# Designing a nanobody against a tail terminator

The nanobody covered a patch of the tail terminator made up of a helix, the loop following it, a short strand and neighbouring loops bearing charged side chains.

Target sequence: MTNTPANAVTREAAWLTTFGDGLPALLKANGGPWDVIQAYMPRTPAAQKTQLYVLRRRWQTDRLSIGRRLPSYHFHLVAYWPIGATTTGTQIAETEQAAFDNALYLLVQRIEGFATDHSHGGRFLSVAEAPPTTVIDVEYGDPAHAISAGFLTATVTYTADDQDYTA

Starting nanobody: QVQLQESGGGLVQAGGSLRLSCAASGRTSSIFMTGWFRQAPGKEREFVAAIDLDIDKTNYADSVKGRFTISRDNAKNTVYLQMNSLKPEDTAVYYCAALGLTDNYSFYAYWGQGTQVTVSS

This is the structural model for those sequences.
Amino acid sequence: MTNTPANAVTREAAWLTTFGDGLPALLKANGGPWDVIQAYMPRTPAAQKTQLYVLRRRWQTDRLSIGRRLPSYHFHLVAYWPIGATTTGTQIAETEQAAFDNALYLLVQRIEGFATDHSHGGRFLSVAEAPPTTVIDVEYGDPAHAISAGFLTATVTYTADDQDYTA
Amino acid sequence: QVQLQESGGGLVQAGGSLRLSCAASGRTSSIFMTGWFRQAPGKEREFVAAIDLDIDKTNYADSVKGRFTISRDNAKNTVYLQMNSLKPEDTAVYYCAALGLTDNYSFYAYWGQGTQVTVSS
Repeated sequence: MTNTPANAVTREAAWLTTFGDGLPALLKANGGPWDVIQAYMPRTPAAQKTQLYVLRRRWQTDRLSIGRRLPSYHFHLVAYWPIGATTTGTQIAETEQAAFDNALYLLVQRIEGFATDHSHGGRFLSVAEAPPTTVIDVEYGDPAHAISAGFLTATVTYTADDQDYTA
Repeated sequence: QVQLQESGGGLVQAGGSLRLSCAASGRTSSIFMTGWFRQAPGKEREFVAAIDLDIDKTNYADSVKGRFTISRDNAKNTVYLQMNSLKPEDTAVYYCAALGLTDNYSFYAYWGQGTQVTVSS
């Protein structure tokens, strides 16, 4: 199946929700920490939910030959973690920050394909694999802003490489 | 919404076979993955088998590989789990689970109510 920029986002988001592949489950319904995993960002984030939105920041294509392209998709995942997501009746900033760290760690473990499937179930040629230069980057939002916004935030960036044939 | 109904559970002797069915109704065209889990008394729910409809791929837990086969019938919106060479350790409630995409790009998991499989020595 050939990816386009739009279906690449949807297919990666779908893969993040799958189970039974030996990788950490992410959806809460499957035992993970995320209430919402969604392709593209909604106009307004859901209230009181741990949320993961899959975007692409950039995509590009290299020409290998006349009939062959090597597309790359730079995924940009946006994470929202509500203050009080894990604590009952009390918002403890340190506890929520630690819970957020753990949830992001599971996400990174899944993206890396720890059990050797770097194709994300065959959706791409290779995802987050080509060291030494390809890394999964996790950048946290400003904690001071989190108090006024009600969410801890982070972005996770990585690249999926693919292969496309044109006639 | 999607509703899932399991069937085919029962009592069987060790070495026997059963076929479980998971019939889906509702917005079934949005389903891209279906699988089976099981839970024995006093144990955590565990993965058994899955079929990813988007890439046409199956996966199995190591404990059932070679004995269980997951398959589908798209005309009936039904996924099957063929269980052969059953062992007492396979005794559990078996749950069907499905992943679906909604109109707003959200992904939801749906679960059936379970069907009991009992394997006697």

All structures and outcomes here were computed predictions, not laboratory measurements. Each trial mutated the incumbent, meaning the best nanobody so far. Numbering is sequential along each chain and follows no antibody scheme.

## Trial 1

Asp52→His, Ile55→Arg and Asn59→Ser altered CDR2, where the original residues respectively formed a salt bridge with target Arg123, rested on Gly121 and grazed Gly20. The predicted effect was negative, and no reliable pose emerged. Removing an acid and adding a positive charge near target arginines may have spoiled the charge match.

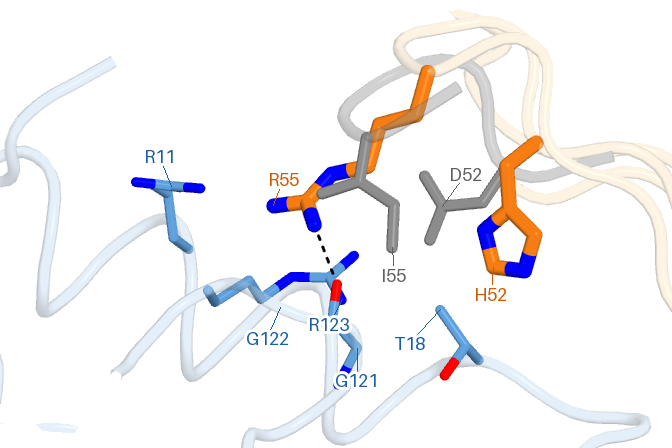
Ile55→Arg and Asp52→His, with old side chains gray and new ones orange, near target Arg11, Gly121 and Arg123 in blue. Here and below, any dashes link polar atoms that lie close in one sampled model; some don't hold up in repeat predictions, and the text doesn't count them.

## Trial 2

Leu99→Asp replaced a CDR3 residue lying against target Thr17, Thr18 and Phe19. Its predicted effect was strongly negative. The binder could not be placed confidently, plausibly because burying a carboxylate beside a phenyl ring costs favourable interactions with water.

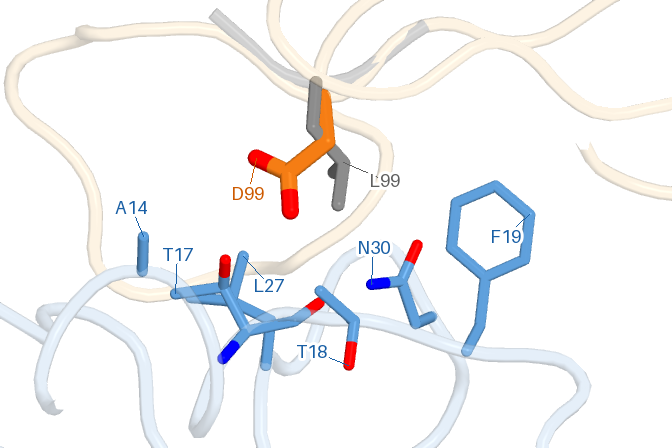
Leu99→Asp, overlaid on the incumbent's pose, near target Thr17, Thr18 and Phe19.

## Trial 3

In CDR1, Met33→Gln changed a side chain touching target Thr18 and Phe19. The prediction was strongly negative, with no dependable pose. In these surroundings, a polar amide may have been a poor substitute for methionine's hydrophobic packing.

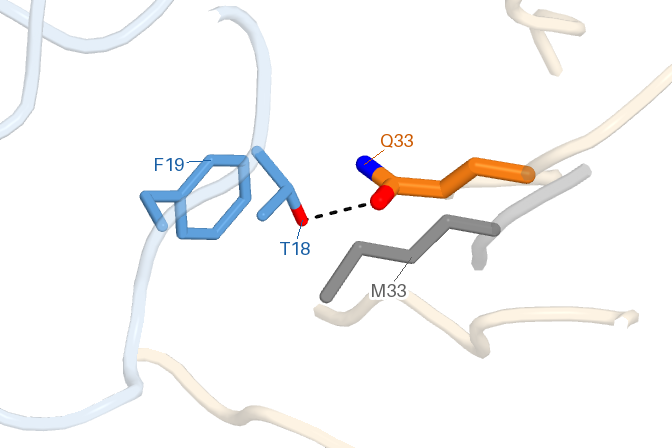
Met33→Gln beside target Thr18 and Phe19.

## Trial 4

Asn59→Thr, Leu99→Gln and Asn104→Tyr came together. The asparagines had brushed target Gly20 and Gln38 respectively, while the leucine covered Thr17 through Phe19. A strongly negative predicted effect followed, and the pose was uncertain. Polarity at position 99 was a possible cause, although it was not isolated.

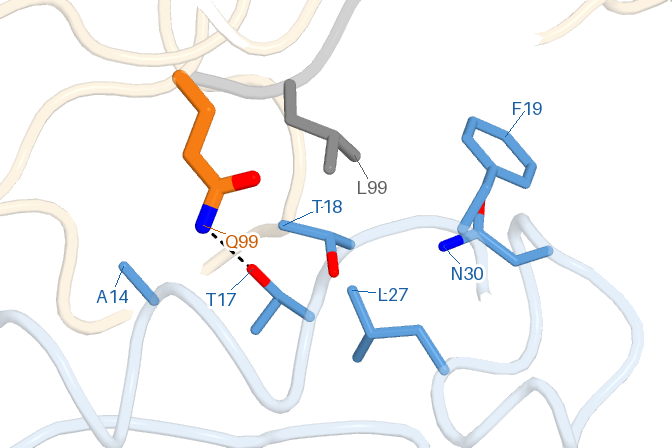
Leu99→Gln near target Thr17, Thr18 and Phe19.

## Trial 5

This trial combined Gly35→Val, Asp54→Glu and Leu99→Thr. The glycine had skimmed target Phe19, the aspartate had paired with Arg11, and the leucine had met Thr17 through Phe19. Their predicted effect was strongly negative. No trustworthy pose distinguished between crowding, a displaced salt bridge and lost leucine packing.

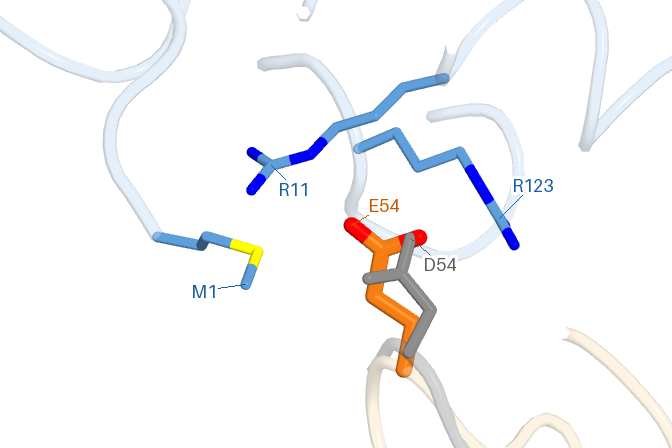
Asp54→Glu near target Arg11 and Arg123.

## Trial 6

Phe107→Trp enlarged a CDR3 ring nestled against target Ala13, Ala14, Thr17 and Gln38. The effect was predicted to be strongly negative, and the binder's placement was unresolved. The indole was perhaps too bulky for the space between helix and strand.

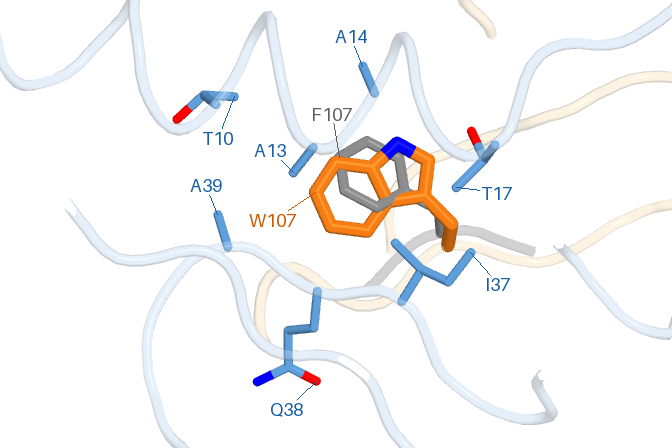
Phe107→Trp among target Ala13, Ala14, Thr17 and Gln38.

## Trial 7

Phe32→Trp made the same exchange in CDR1, where the ring sat on target Ala14. This too was strongly negative in the prediction. No convincing pose formed, suggesting limited room against the helix.

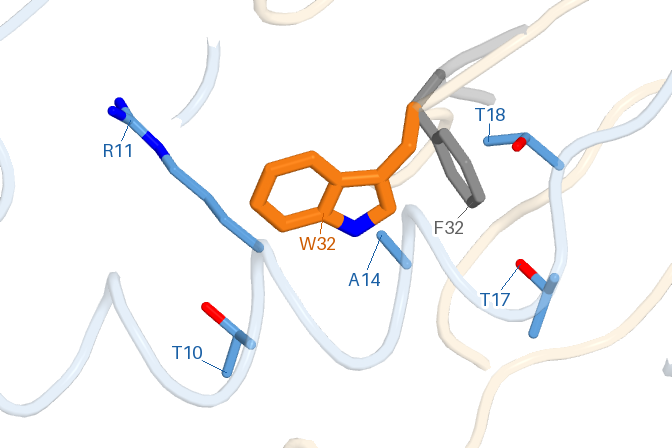
Phe32→Trp near target Thr10, Ala14 and Thr18.

## Trial 8

Gly35→Leu, Tyr105→Leu and Phe107→Tyr were combined. The glycine had grazed target Phe19, and the phenylalanine had contacted the helix and Gln38. The tyrosine had lain on target Ala39 and Tyr40, sharing a backbone hydrogen bond with Ala39.

The predicted effect was strongly negative, leaving the starting design as incumbent. Without a reliable pose, added bulk and lost aromatic packing both remained plausible explanations.

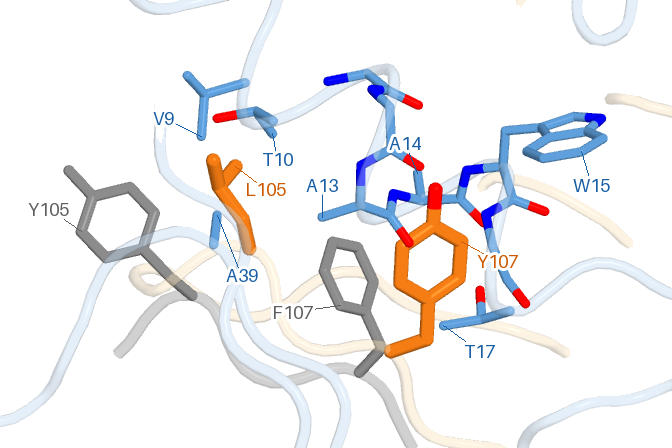
Phe107→Tyr and Tyr105→Leu, overlaid on the incumbent's pose, near target Ala13, Ala14, Thr17 and Ala39.

## Trial 9

Ser106→Glu replaced a CDR3 residue that hydrogen-bonded to target Gln38. The predicted effect was positive, and the variant became the incumbent.

The glutamate only brushed target Ile37 and Gln38, but binder Phe107 gained a backbone-to-backbone hydrogen bond with Ile37. The benefit may therefore have come from how the loop settled against the strand.

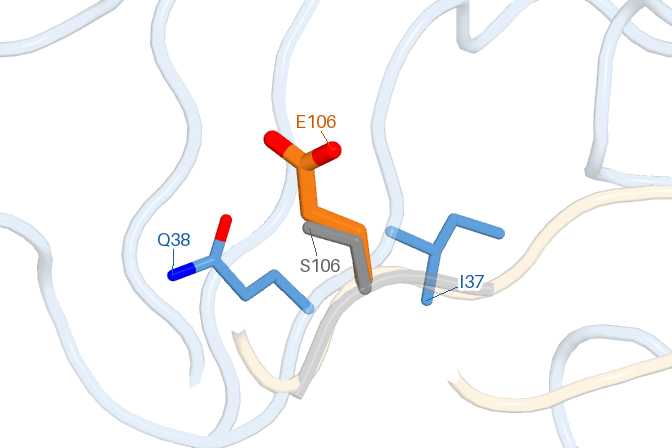
Ser106→Glu beside target Ile37 and Gln38.

## Trial 10

Ile55→Val shortened the side chain resting on target Gly121. With a positive predicted effect, it was carried forward.

Valine contacted both Gly121 and Gly122 of the target, and binder Asp54 gained packing against target Arg123. Glycines leave their backbone exposed, so a smaller hydrophobic residue may have let CDR2 fit more closely.

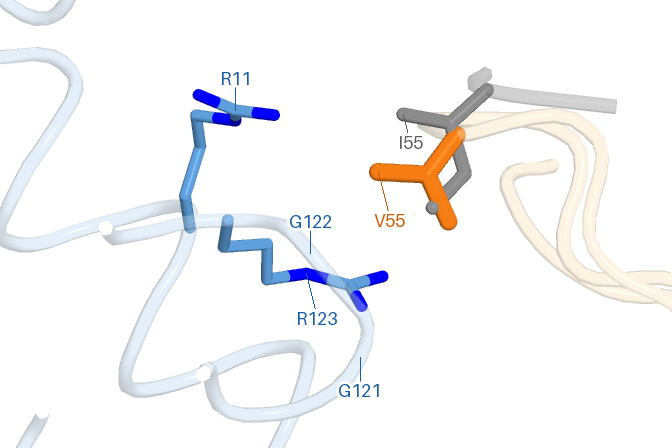
Ile55→Val near target Gly121, Gly122 and Arg123.

## Trial 11

Phe107→Val removed a ring touching target Ala13, Ala14, Thr17, Ile37 and Gln38. The predicted effect was roughly neutral, so the incumbent stayed.

Valine retained the Thr17 contact and the backbone bond to Ile37. Binder Glu106 gained packing on target Gln38, while binder Asn104 lost its hydrogen bond there and Leu99 left target Thr18. The ring appeared dispensable.

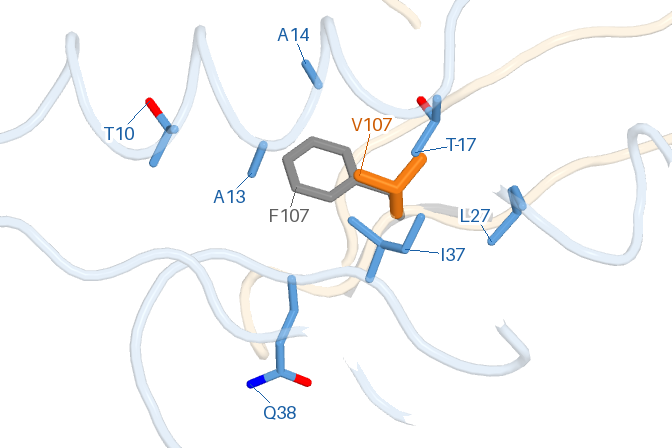
Phe107→Val near target Thr17, Ile37 and Gln38.

## Trial 12

Asp54→Ser, Lys57→Arg and Tyr105→Ile spanned CDR2 and CDR3. The aspartate had formed salt bridges with target Arg11 and Arg123, the lysine had paired with Asp117, and the tyrosine had touched Thr10, Ala39 and Tyr40.

Together they had a strongly negative predicted effect and gave no secure pose. Losing the acid or the ring could have been responsible, though the lysine exchange could not be excluded.

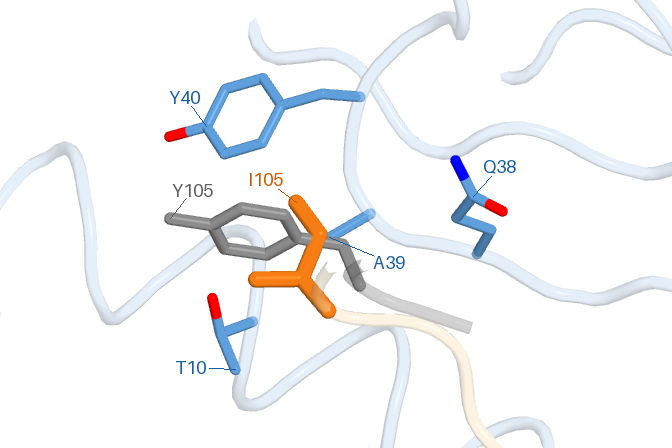
Tyr105→Ile near target Thr10, Ala39 and Tyr40.

## Trial 13

Met33→Gln was joined by Tyr108→Lys and Ala109→Leu. The methionine had lain against target Thr18 and Phe19, the tyrosine had no lasting contact, and the alanine had skimmed Leu27, Ala29 and Asn30. The predicted effect was positive, and all three entered the incumbent.

Gln33 kept methionine's contacts and hydrogen-bonded to the backbone of target Phe19. Leu109 reached target Phe19 and Ala29, while Lys108 made no steady contact. Binder Leu99 lost Phe19, among other shifts.

Since Met33→Gln alone had been strongly negative in the starting design, context evidently mattered. The new leucine may have supplied compensating hydrophobic cover, but no mutation could be credited individually.

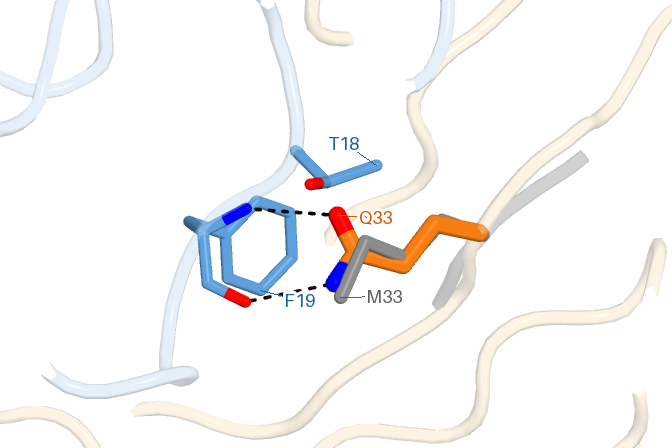
Met33→Gln beside target Thr18 and Phe19.

## Trial 14

Leu101→Phe changed a CDR3 residue that scarcely reached target Thr10. The prediction was essentially neutral, and the mutation was dropped.

The ring settled on Thr10 as binder Phe32 shifted from that residue to target Thr18. Binder Leu99 regained target Phe19 while Leu109 lost it, so gains and losses may have cancelled.

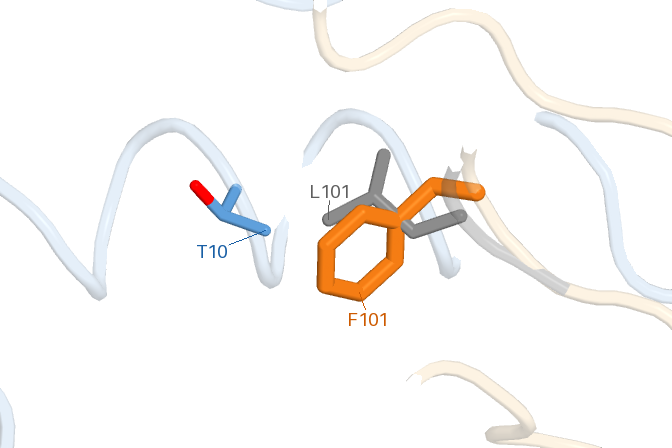
Leu101→Phe beside target Thr10.

## Trial 15

Asn59→Asp, Leu99→Thr and Tyr105→Phe altered residues touching, respectively, target Gly20 and Asp21, Thr17 and Thr18, and Ala39 and Tyr40. The incumbent remained because the predicted effect was negative.

Asp59 and Phe105 preserved their predecessors' contacts, whereas Thr99 only grazed target Thr17 and Phe19. Thinner packing was one likely cost, and repulsion between binder Asp59 and target Asp21 was another.

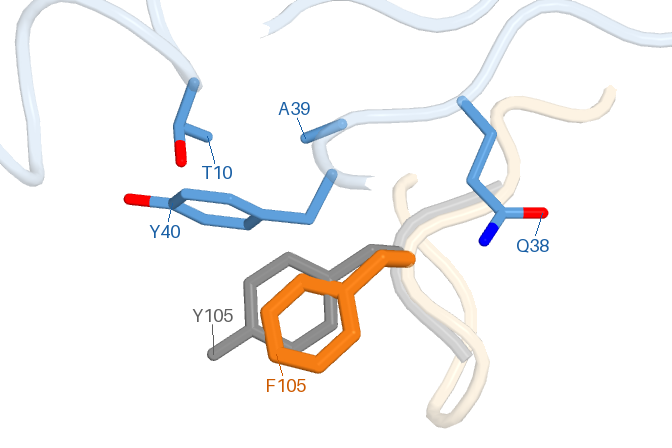
Tyr105→Phe near target Ala39 and Tyr40.

## Trial 16

Val55→Asp put an acid where valine had rested on target Gly121. This was negative in the prediction and was not kept. Aspartate made only glancing contact with target Gly121 and Gly122, suggesting that the spot favoured nonpolar packing despite the nearby arginines.

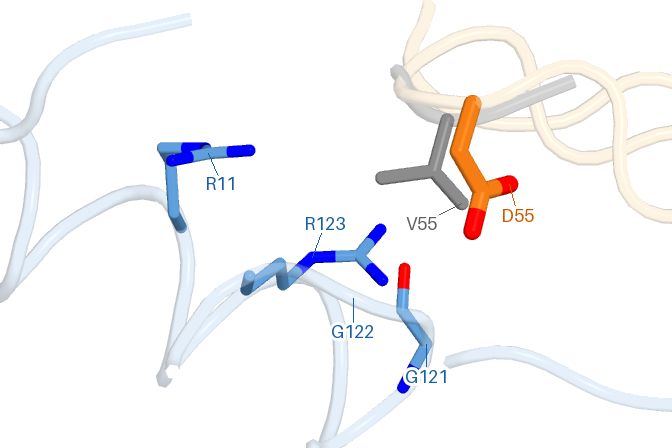
Val55→Asp near target Gly121, Gly122 and Arg123.

## Trial 17

Phe107→Val was applied to the current incumbent, whose ring touched target Ala13, Ala14 and Thr17. The predicted effect was positive, and valine was adopted.

It again kept target Thr17 and the backbone bond to Ile37. Binder Phe32, Leu99 and Tyr105 gained target Thr18, Phe19 and Thr10 respectively, although some other contacts lapsed. Unlike in trial 11, the ring had already lost its packing on the strand, so removing it may have cost less.

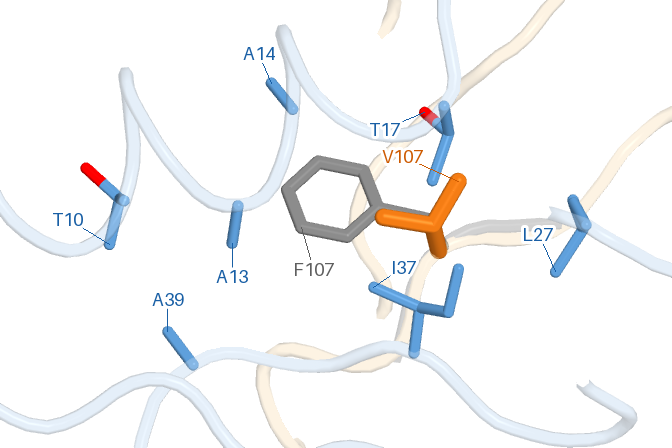
Phe107→Val near target Ala13, Ala14, Thr17 and Ile37.

## What this target wants from a binder

The best design came from trial 17 and carried Met33→Gln, Ile55→Val, Ser106→Glu, Phe107→Val, Tyr108→Lys and Ala109→Leu. Relative to the start, their predicted effect was strongly positive, and the interface was modelled with confidence.

Final nanobody: QVQLQESGGGLVQAGGSLRLSCAASGRTSSIFQTGWFRQAPGKEREFVAAIDLDVDKTNYADSVKGRFTISRDNAKNTVYLQMNSLKPEDTAVYYCAALGLTDNYEVKLYWGQGTQVTVSS

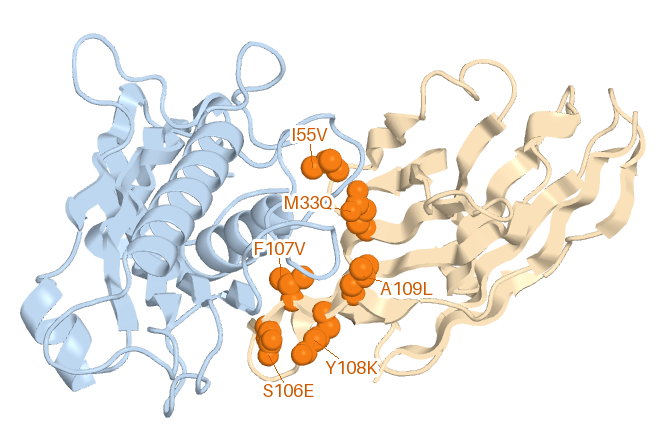
The final complex, with the target pale blue, the binder pale orange and mutated side chains as orange spheres.

The predictions favoured hydrophobic cover around target Phe19, supplied by binder Phe37, Phe47, Ala50 and Leu99. Gln33 added a hydrogen bond there, but was accepted only in a later design alongside Lys108 and Leu109.

In CDR2, the favoured designs kept complementary charges, with Asp52 and Asp54 facing the target arginines and Lys57 facing target Asp117. A small nonpolar Val55 suited the target's glycines.

Along the target strand, they paired binder Tyr105 and Val107 backbone to backbone with Ala39 and Ile37, and glutamate was preferred to serine between them. Binder Phe32 covered the helix.

The predictions argued against tryptophan at 32 or 107, charge at 55, and polar replacements for Leu99, although at the latter two positions only aspartate was tested alone.